# Reading a minibinder interface on a frog galectin

A tryptophan near the start of the target chain is the only aromatic side chain in the site examined here, a patch of beta strands and loops. The target is galectin-1-like isoform X1 from Hyperolius riggenbachi, possibly just one domain of it, and the design is a 76-residue minibinder.

Target sequence: MKRWTNPKSVGNVNGVSATNLRLKLNQGLRVKGYIPKDSPGFAINVGKDSNNFALHFNPRFDQNGDTKKTILNSLQGGVWGAEEKKDVFPFKQGAETTVFFKFQGNSITVKLPSGEELSFPLPSPVDEISSVFLVGLHLKNITIE

Starting binder: STRTLTFPDPDAEIPVVFRVGDEAFWLNDNGELRPVIVAGVDDDYDPRDPDELVTVYLPETGEYLEVPQRLIGLLQ

Computed backbone of the complex, before any changes:
Amino acid sequence: MKRWTNPKSVGNVNGVSATNLRLKLNQGLRVKGYIPKDSPGFAINVGKDSNNFALHFNPRFDQNGDTKKTILNSLQGGVWGAEEKKDVFPFKQGAETTVFFKFQGNSITVKLPSGEELSFPLPSPVDEISSVFLVGLHLKNITIE
Amino acid sequence: STRTLTFPDPDAEIPVVFRVGDEAFWLNDNGELRPVIVAGVDDDYDPRDPDELVTVYLPETGEYLEVPQRLIGLLQ
């Protein structure tokens, strides 16, 4: 008989991961979730594994000296790339959000809840995304399309 | 093809309903989504109660678990 060790978890504020995705060129990943009322920020990381993010997508309400900034970066072999900071910030604490990521080989296009699109150039071409890691977002659904 | 993993929302107009044989993912204590097959629900199963226990089969270990449905995402 296997015991429950964390049966009271609702949403995944500390982190949610899936490591067996097979997201191919020109497919998209849609993430829908709830942003906690007191959120300092949240992240959606897509890539190969926990040391290799093609994209670290990190809207910050008040985090690391940033206020209402959308941060984009990459992680290669555990080393962060050149950080991009965007003023577009269509996110609200205590609200649901939806973010869509389209994988285009040399870049990822991010469609924000506002309908605005961002393009993030990848440090090297990517033919498959195998993992997603959510931090500080209560997952409602994930769609691959 | 489109595949969606949806976690129960007690306030949704159309609730997630788990049935024996459904492909799903269990969110374990480490925050990892693990593939499972729904193996059982009680006769009085209430799809709007986040604490309803659902029996799932975990192919990775060969174990059966009883888990609250709030920790299970339905794959459709």

All structures and binding effects described here come from computer prediction, with no laboratory measurement behind them.

In the starting model, the binder's first strand pairs with the target's last, hydrogen bonding to the backbone of target Lys140, Ile142 and Ile144. The binder's third strand meets a target loop at Ser17. Each variant makes one swap in the binder and is compared with the current lead, the best design so far.

## Glu63Trp

Does Glu63Trp, in the fifth strand, leave binding unchanged?

Prediction: no, binding goes down. Glu63 has no stable contact with the target, yet the tryptophan variant cannot be placed with confidence. No lost contact explains this.

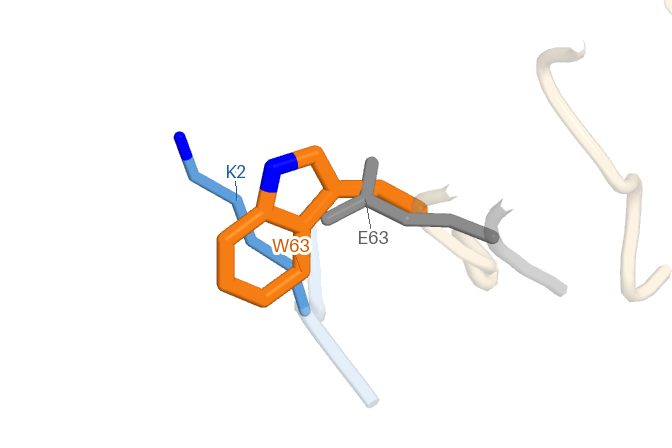
Glu63Trp near target Lys2, with the old side chain in gray, the new one in orange and the target in blue. The close-ups each come from a single predicted structure, whose polar contacts are dashed; some don't hold up in repeat predictions, and the text doesn't count them.

## Arg34His

Is the effect of Arg34His, in the third strand, positive, negative or null?

Prediction: negative. Arg34 only grazes target Thr19, and with histidine the binding arrangement becomes uncertain. The shorter, mostly neutral side chain may miss arginine's reach or charge, though so faint a contact is thin evidence.

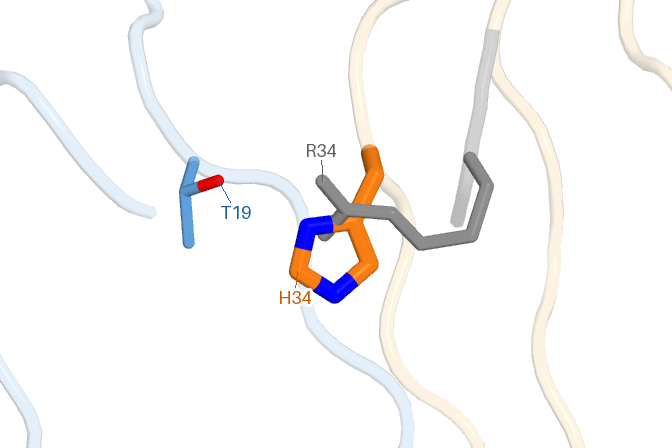
Arg34His with target Thr19.

## Ser1Tyr

Is Ser1Tyr favourable or unfavourable for binding?

Prediction: unfavourable. Ser1, at the tip of the chain, brushes target Ile144, while the tyrosine variant finds no reliable placement. A large ring may be awkward just ahead of the paired strand.

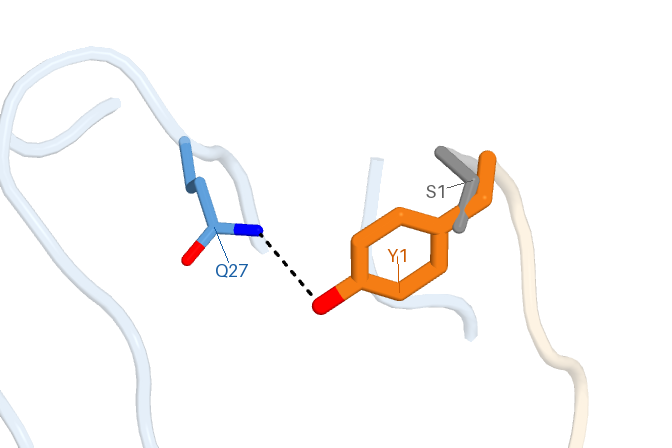
Ser1Tyr with target Gln27.

## Leu5Gln

Does Leu5Gln, in the first strand, leave binding unchanged?

Prediction: no, binding falls sharply. Leu5 hydrogen bonds to target Ile142, backbone to backbone, and glutamine leaves no dependable model of the complex. Glutamine could form the same bond, so the likely problem is its polar amide in hydrophobic surroundings.

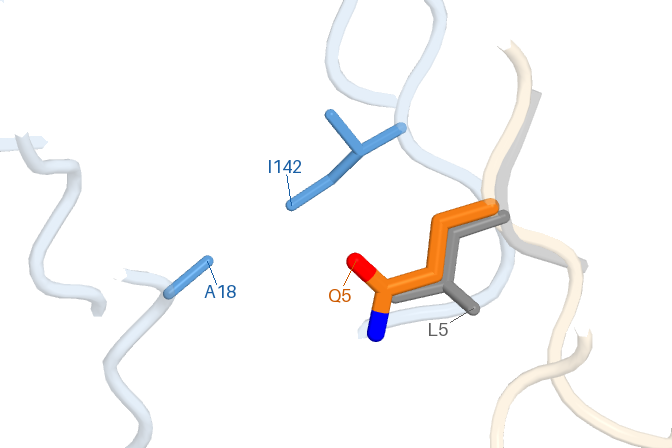
Leu5Gln with target Ala18 and Ile142.

## Leu65Glu

Is the effect of Leu65Glu, in the fifth strand, positive, negative or null?

Prediction: negative. Leu65 makes no lasting target contact, but glutamate leaves the docking uncertain. The contacts offer no reason; perhaps the leucine supports the binder's own fold.

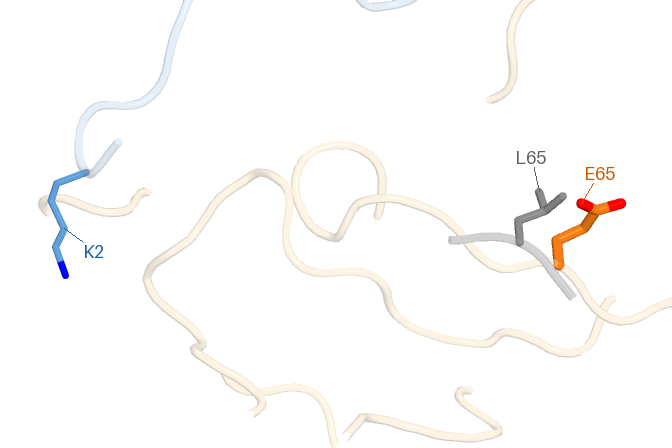
Leu65Glu with target Lys2.

## Phe7Thr

Is Phe7Thr, in the first strand, favourable or unfavourable?

Prediction: unfavourable. Phe7 rests against target Leu139 and bonds to the backbone of target Lys140. The threonine variant has no convincing placement, probably because a small, partly polar side chain cannot replace the ring's hydrophobic surface.

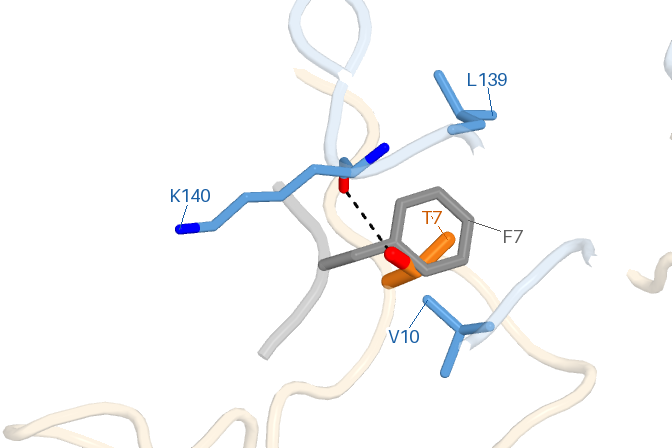
Phe7Thr with target Val10, Leu139 and Lys140.

## Leu5Ile

Does Leu5Ile leave binding unchanged?

Prediction: no, binding goes up. Both residues make the same backbone hydrogen bond to target Ile142, so the contacts alone do not explain the gain. Isoleucine stays hydrophobic, unlike glutamine, and its branch at the beta carbon suits strands, which may steady the pairing. This variant becomes the current lead, and Ile5 is carried forward.

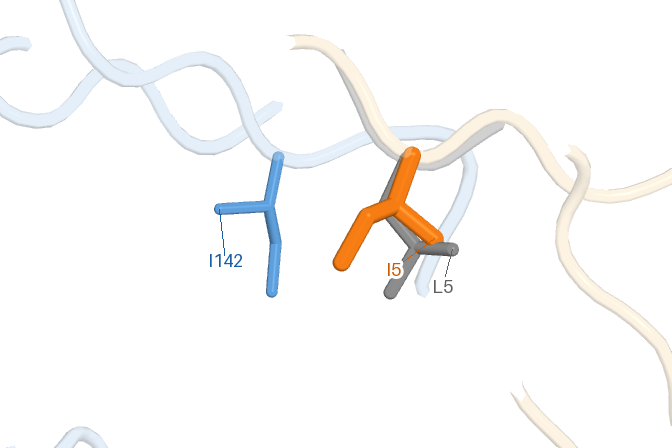
Leu5Ile with target Ile142.

## Thr4Leu

Is the effect of Thr4Leu, in the first strand, positive, negative or null?

Prediction: strongly negative. Binder Thr4 both hydrogen bonds to target Thr143 and nestles against it. With leucine, no trustworthy complex emerges. The swap removes a hydroxyl and a strand-friendly beta branch, and either loss could matter.

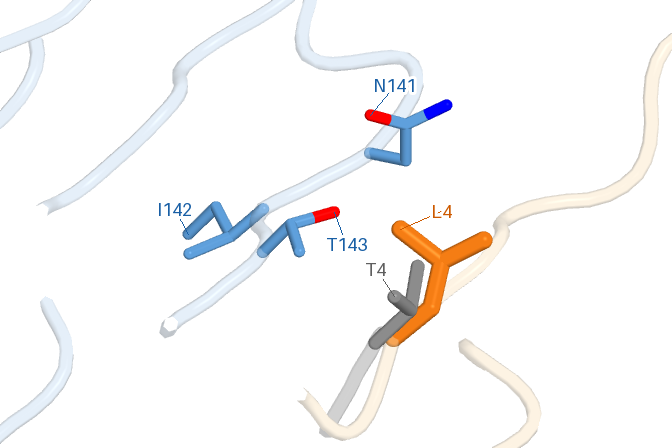
Thr4Leu, laid onto the earlier design's pose, with target Asn141, Ile142 and Thr143.

## Val16Leu

Is Val16Leu, in a binder loop, favourable or unfavourable?

Prediction: neither; it looks neutral. The binder shifts on the target, but neither valine nor leucine makes a consistent contact, so the extra carbon seems to have little to act on. The current lead keeps its valine.

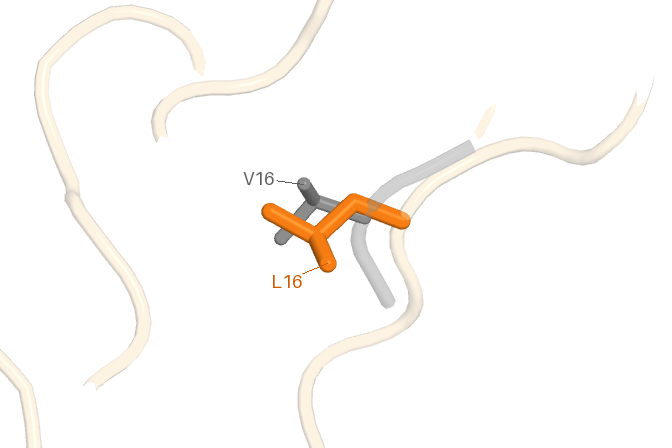
Val16Leu, with no target residue close enough to be drawn.

## Leu33Ile

Does Leu33Ile, in the third strand, leave binding unchanged?

Prediction: no, binding goes down. Leu33 lies against target Val16 and Ala18 and bonds to the backbone of target Ser17. Isoleucine keeps the Ser17 and Ala18 contacts but loses Val16. Leucine branches farther from the backbone, which seems to give it the necessary reach.

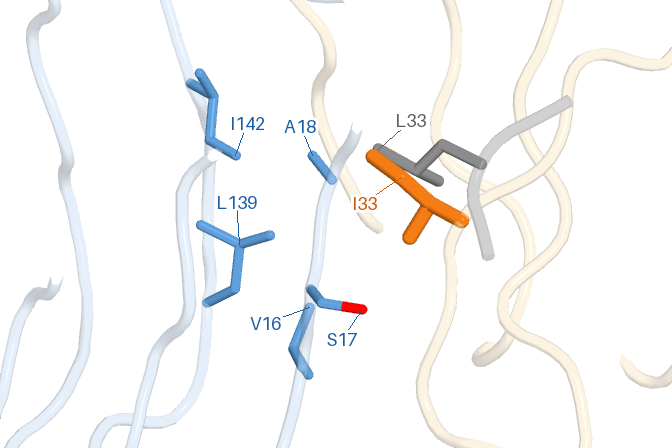
Leu33Ile with target Val16, Ser17, Ala18, Leu139 and Ile142.

## Pro8Ala

Is the effect of Pro8Ala, in the loop after the first strand, positive, negative or null?

Prediction: negative. Pro8 sits against target Trp4, whereas alanine loses that contact and the binder moves. Proline rings stack well on aromatic faces and also stiffen loops, so both effects may contribute.

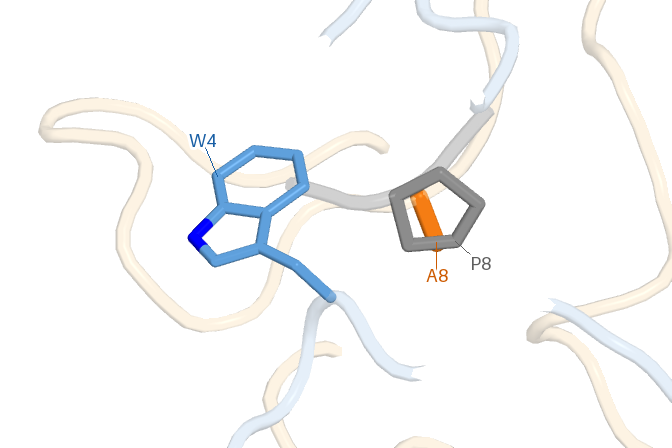
Pro8Ala with target Trp4.

## Asp11Glu

Is Asp11Glu, in the same loop, favourable or unfavourable?

Prediction: neither; binding is about the same. Asp11 forms a salt bridge with target Arg3, while the longer glutamate finds no regular partner and the binder repositions. That bridge may be worth little, as is common for charge pairs exposed to water. Asp11 stays.

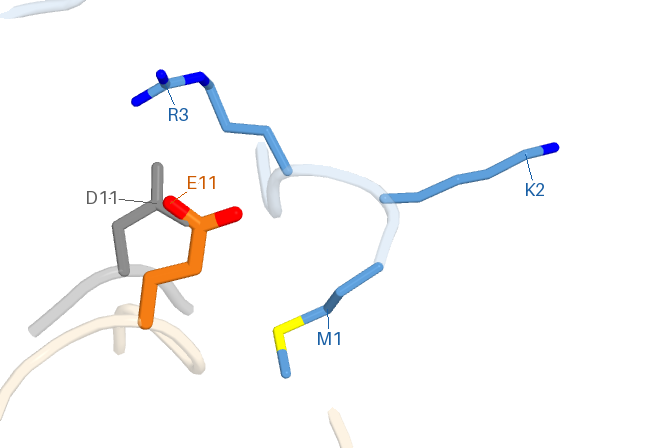
Asp11Glu with target Met1, Lys2 and Arg3.

## Phe7His

Does Phe7His leave binding unchanged?

Prediction: no, binding drops steeply. Where phenylalanine covers target Leu139 and pairs with target Lys140, histidine yields no credible arrangement. A ring alone is apparently not enough, and this one is smaller and more polar.

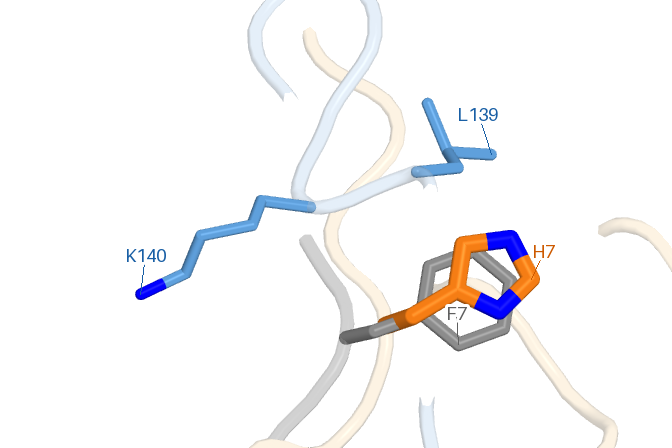
Phe7His with target Leu139 and Lys140.

## Phe7Trp

Is the effect of Phe7Trp positive, negative or null?

Prediction: strongly negative. Tryptophan offers ample hydrophobic surface, yet phenylalanine's contacts with target Leu139 and Lys140 give way to an uncertain complex. Together with threonine and histidine, this suggests a space that suits a nonpolar side chain of phenylalanine's size and shape.

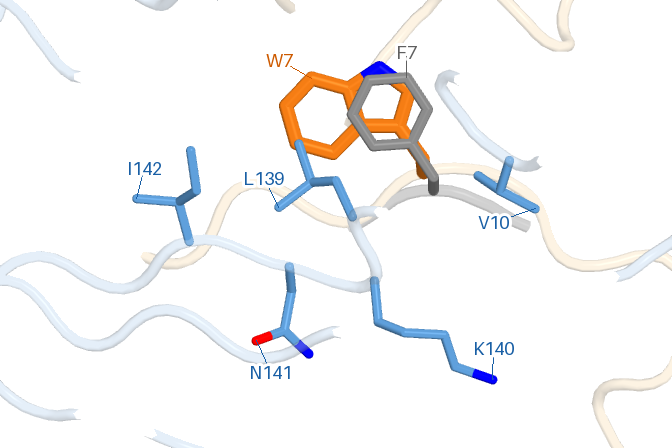
Phe7Trp with target Val10, Leu139, Lys140, Asn141 and Ile142.

## Thr2Phe

Is Thr2Phe, just before the first strand, favourable or unfavourable?

Prediction: very unfavourable. Thr2 lightly touches target Thr143, Ile144 and Glu145, and the phenylalanine variant cannot be positioned reliably. Such light contacts hardly explain so large a loss, but a bulky ring might disturb the start of the strand pairing.

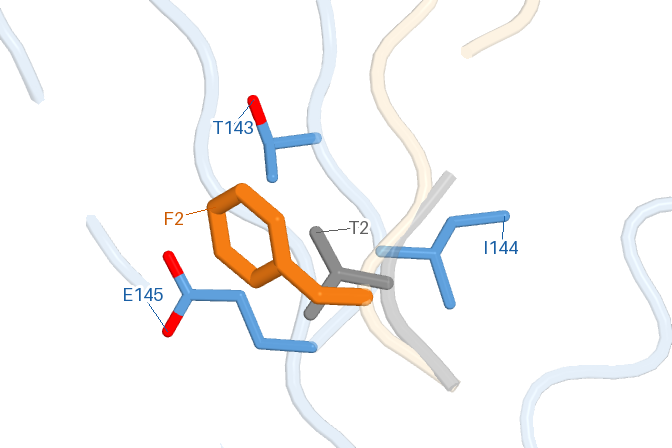
Thr2Phe with target Thr143, Ile144 and Glu145.

## Asp51Phe

Does Asp51Phe, in a binder loop, leave binding unchanged?

Prediction: yes, essentially unchanged. The binder's position shifts, but neither side chain holds a contact with the target. Even a drastic chemical change can matter little when it has no partner. The swap is not kept.

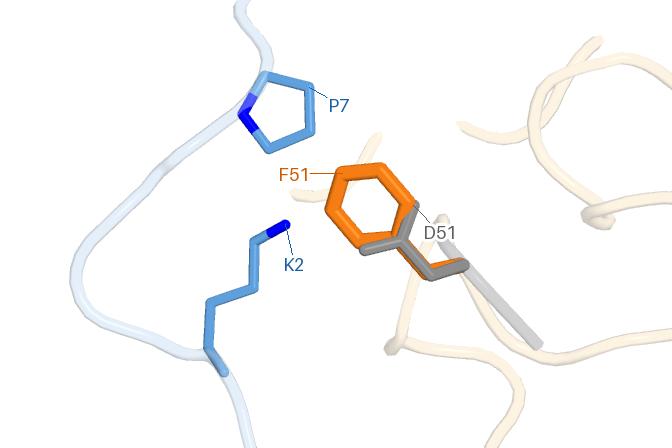
Asp51Phe with target Lys2 and Pro7.

## Leu27Ile

Is the effect of Leu27Ile, in the second strand, positive, negative or null?

Prediction: positive. Both side chains press against target Val16, and the binder settles into a different position. With the partner unchanged, the cause is unclear, though isoleucine may fit more snugly or firm up the strand. This variant becomes the current lead, carrying Ile5 and Ile27.

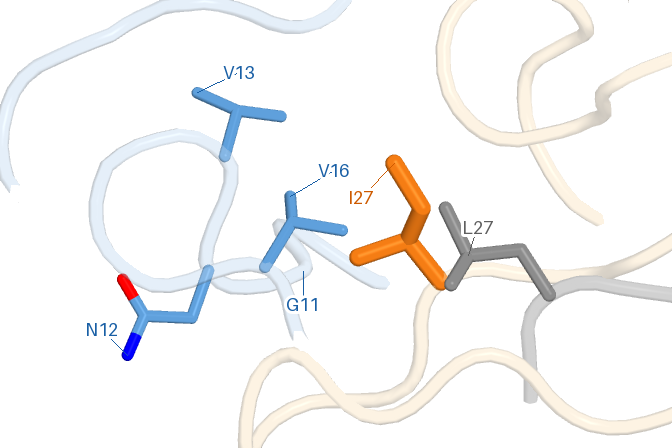
Leu27Ile with target Gly11, Asn12, Val13 and Val16.

## Thr6Val

Is Thr6Val, in the first strand, favourable or unfavourable?

Prediction: unfavourable. Thr6 hydrogen bonds to target Asn141, while valine merely skims that residue and target Lys140. Valine has nearly the same shape, with a methyl in place of the hydroxyl, so the lost hydrogen bond is the likeliest cause.

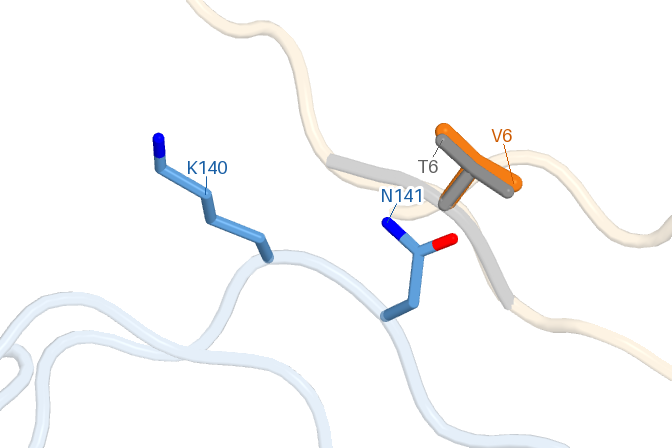
Thr6Val with target Lys140 and Asn141.

## Leu33Ala

Does Leu33Ala leave binding unchanged?

Prediction: no, binding goes down a long way. Alanine retains the backbone bond to target Ser17 and the contact with target Ala18, but loses target Val16, and the binder shifts. Isoleucine loses the same contact at a smaller cost, plausibly because it still fills more of the space.

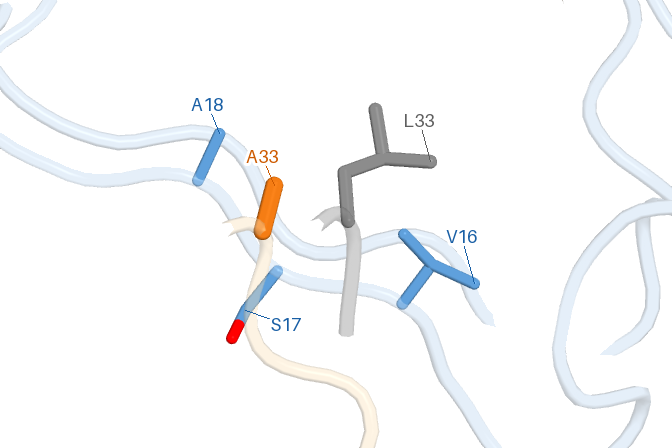
Leu33Ala with target Val16, Ser17 and Ala18.

## The best design

The best design combines Leu5Ile and Leu27Ile. It is predicted to bind far better than the starting design, and its interface is modelled with confidence.

Final binder: STRTITFPDPDAEIPVVFRVGDEAFWINDNGELRPVIVAGVDDDYDPRDPDELVTVYLPETGEYLEVPQRLIGLLQ

Here binder Ile5 leans on target Ile142 as well as bonding to its backbone. Around the edges, binder Glu66 lies against target Trp4, and binder Asp29 and Leu71 meet target Ser9. Binder Asp9 forms a salt bridge with target Lys140, although it also sits near the like charge of target Glu96.

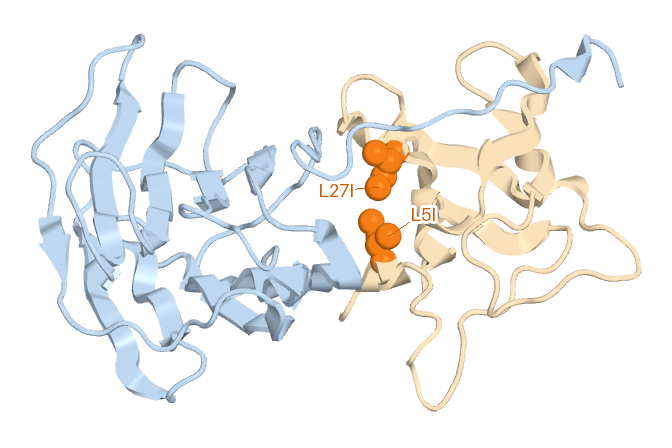
The final complex, with the target in pale blue, the binder in pale orange and the side chains that differ from the start as orange spheres.

## What this target wants

The predictions favour a binder strand that pairs with target Lys140, Ile142 and Ile144 through the backbone of binder positions 7, 5 and 3. Its side chains alternate in character. Isoleucine at 5 and phenylalanine at 7 meet the hydrophobic target residues Ile142 and Leu139, while threonines at 4 and 6 hydrogen bond to target Thr143 and Asn141.

At the target's Val16 to Ala18 loop, the models favour backbone bonds from binder Gly31 and Leu33 to target Ser17, with binder Ile27 and Leu33 both touching target Val16. Shape matters here, since isoleucine is preferred at 27 and leucine at 33. Proline at binder position 8 also appears worth keeping.

The predictions argue against polar or oversized replacements at binder position 7, a polar side chain at 5, loss of the hydroxyl at 4 or 6, a shorter reach at 33, and large rings at 1 or 2. Binder positions 11, 16 and 51 tolerate the swaps tried, but having little or no target contact does not make a position free to change, as the predicted losses at 34, 63 and 65 show.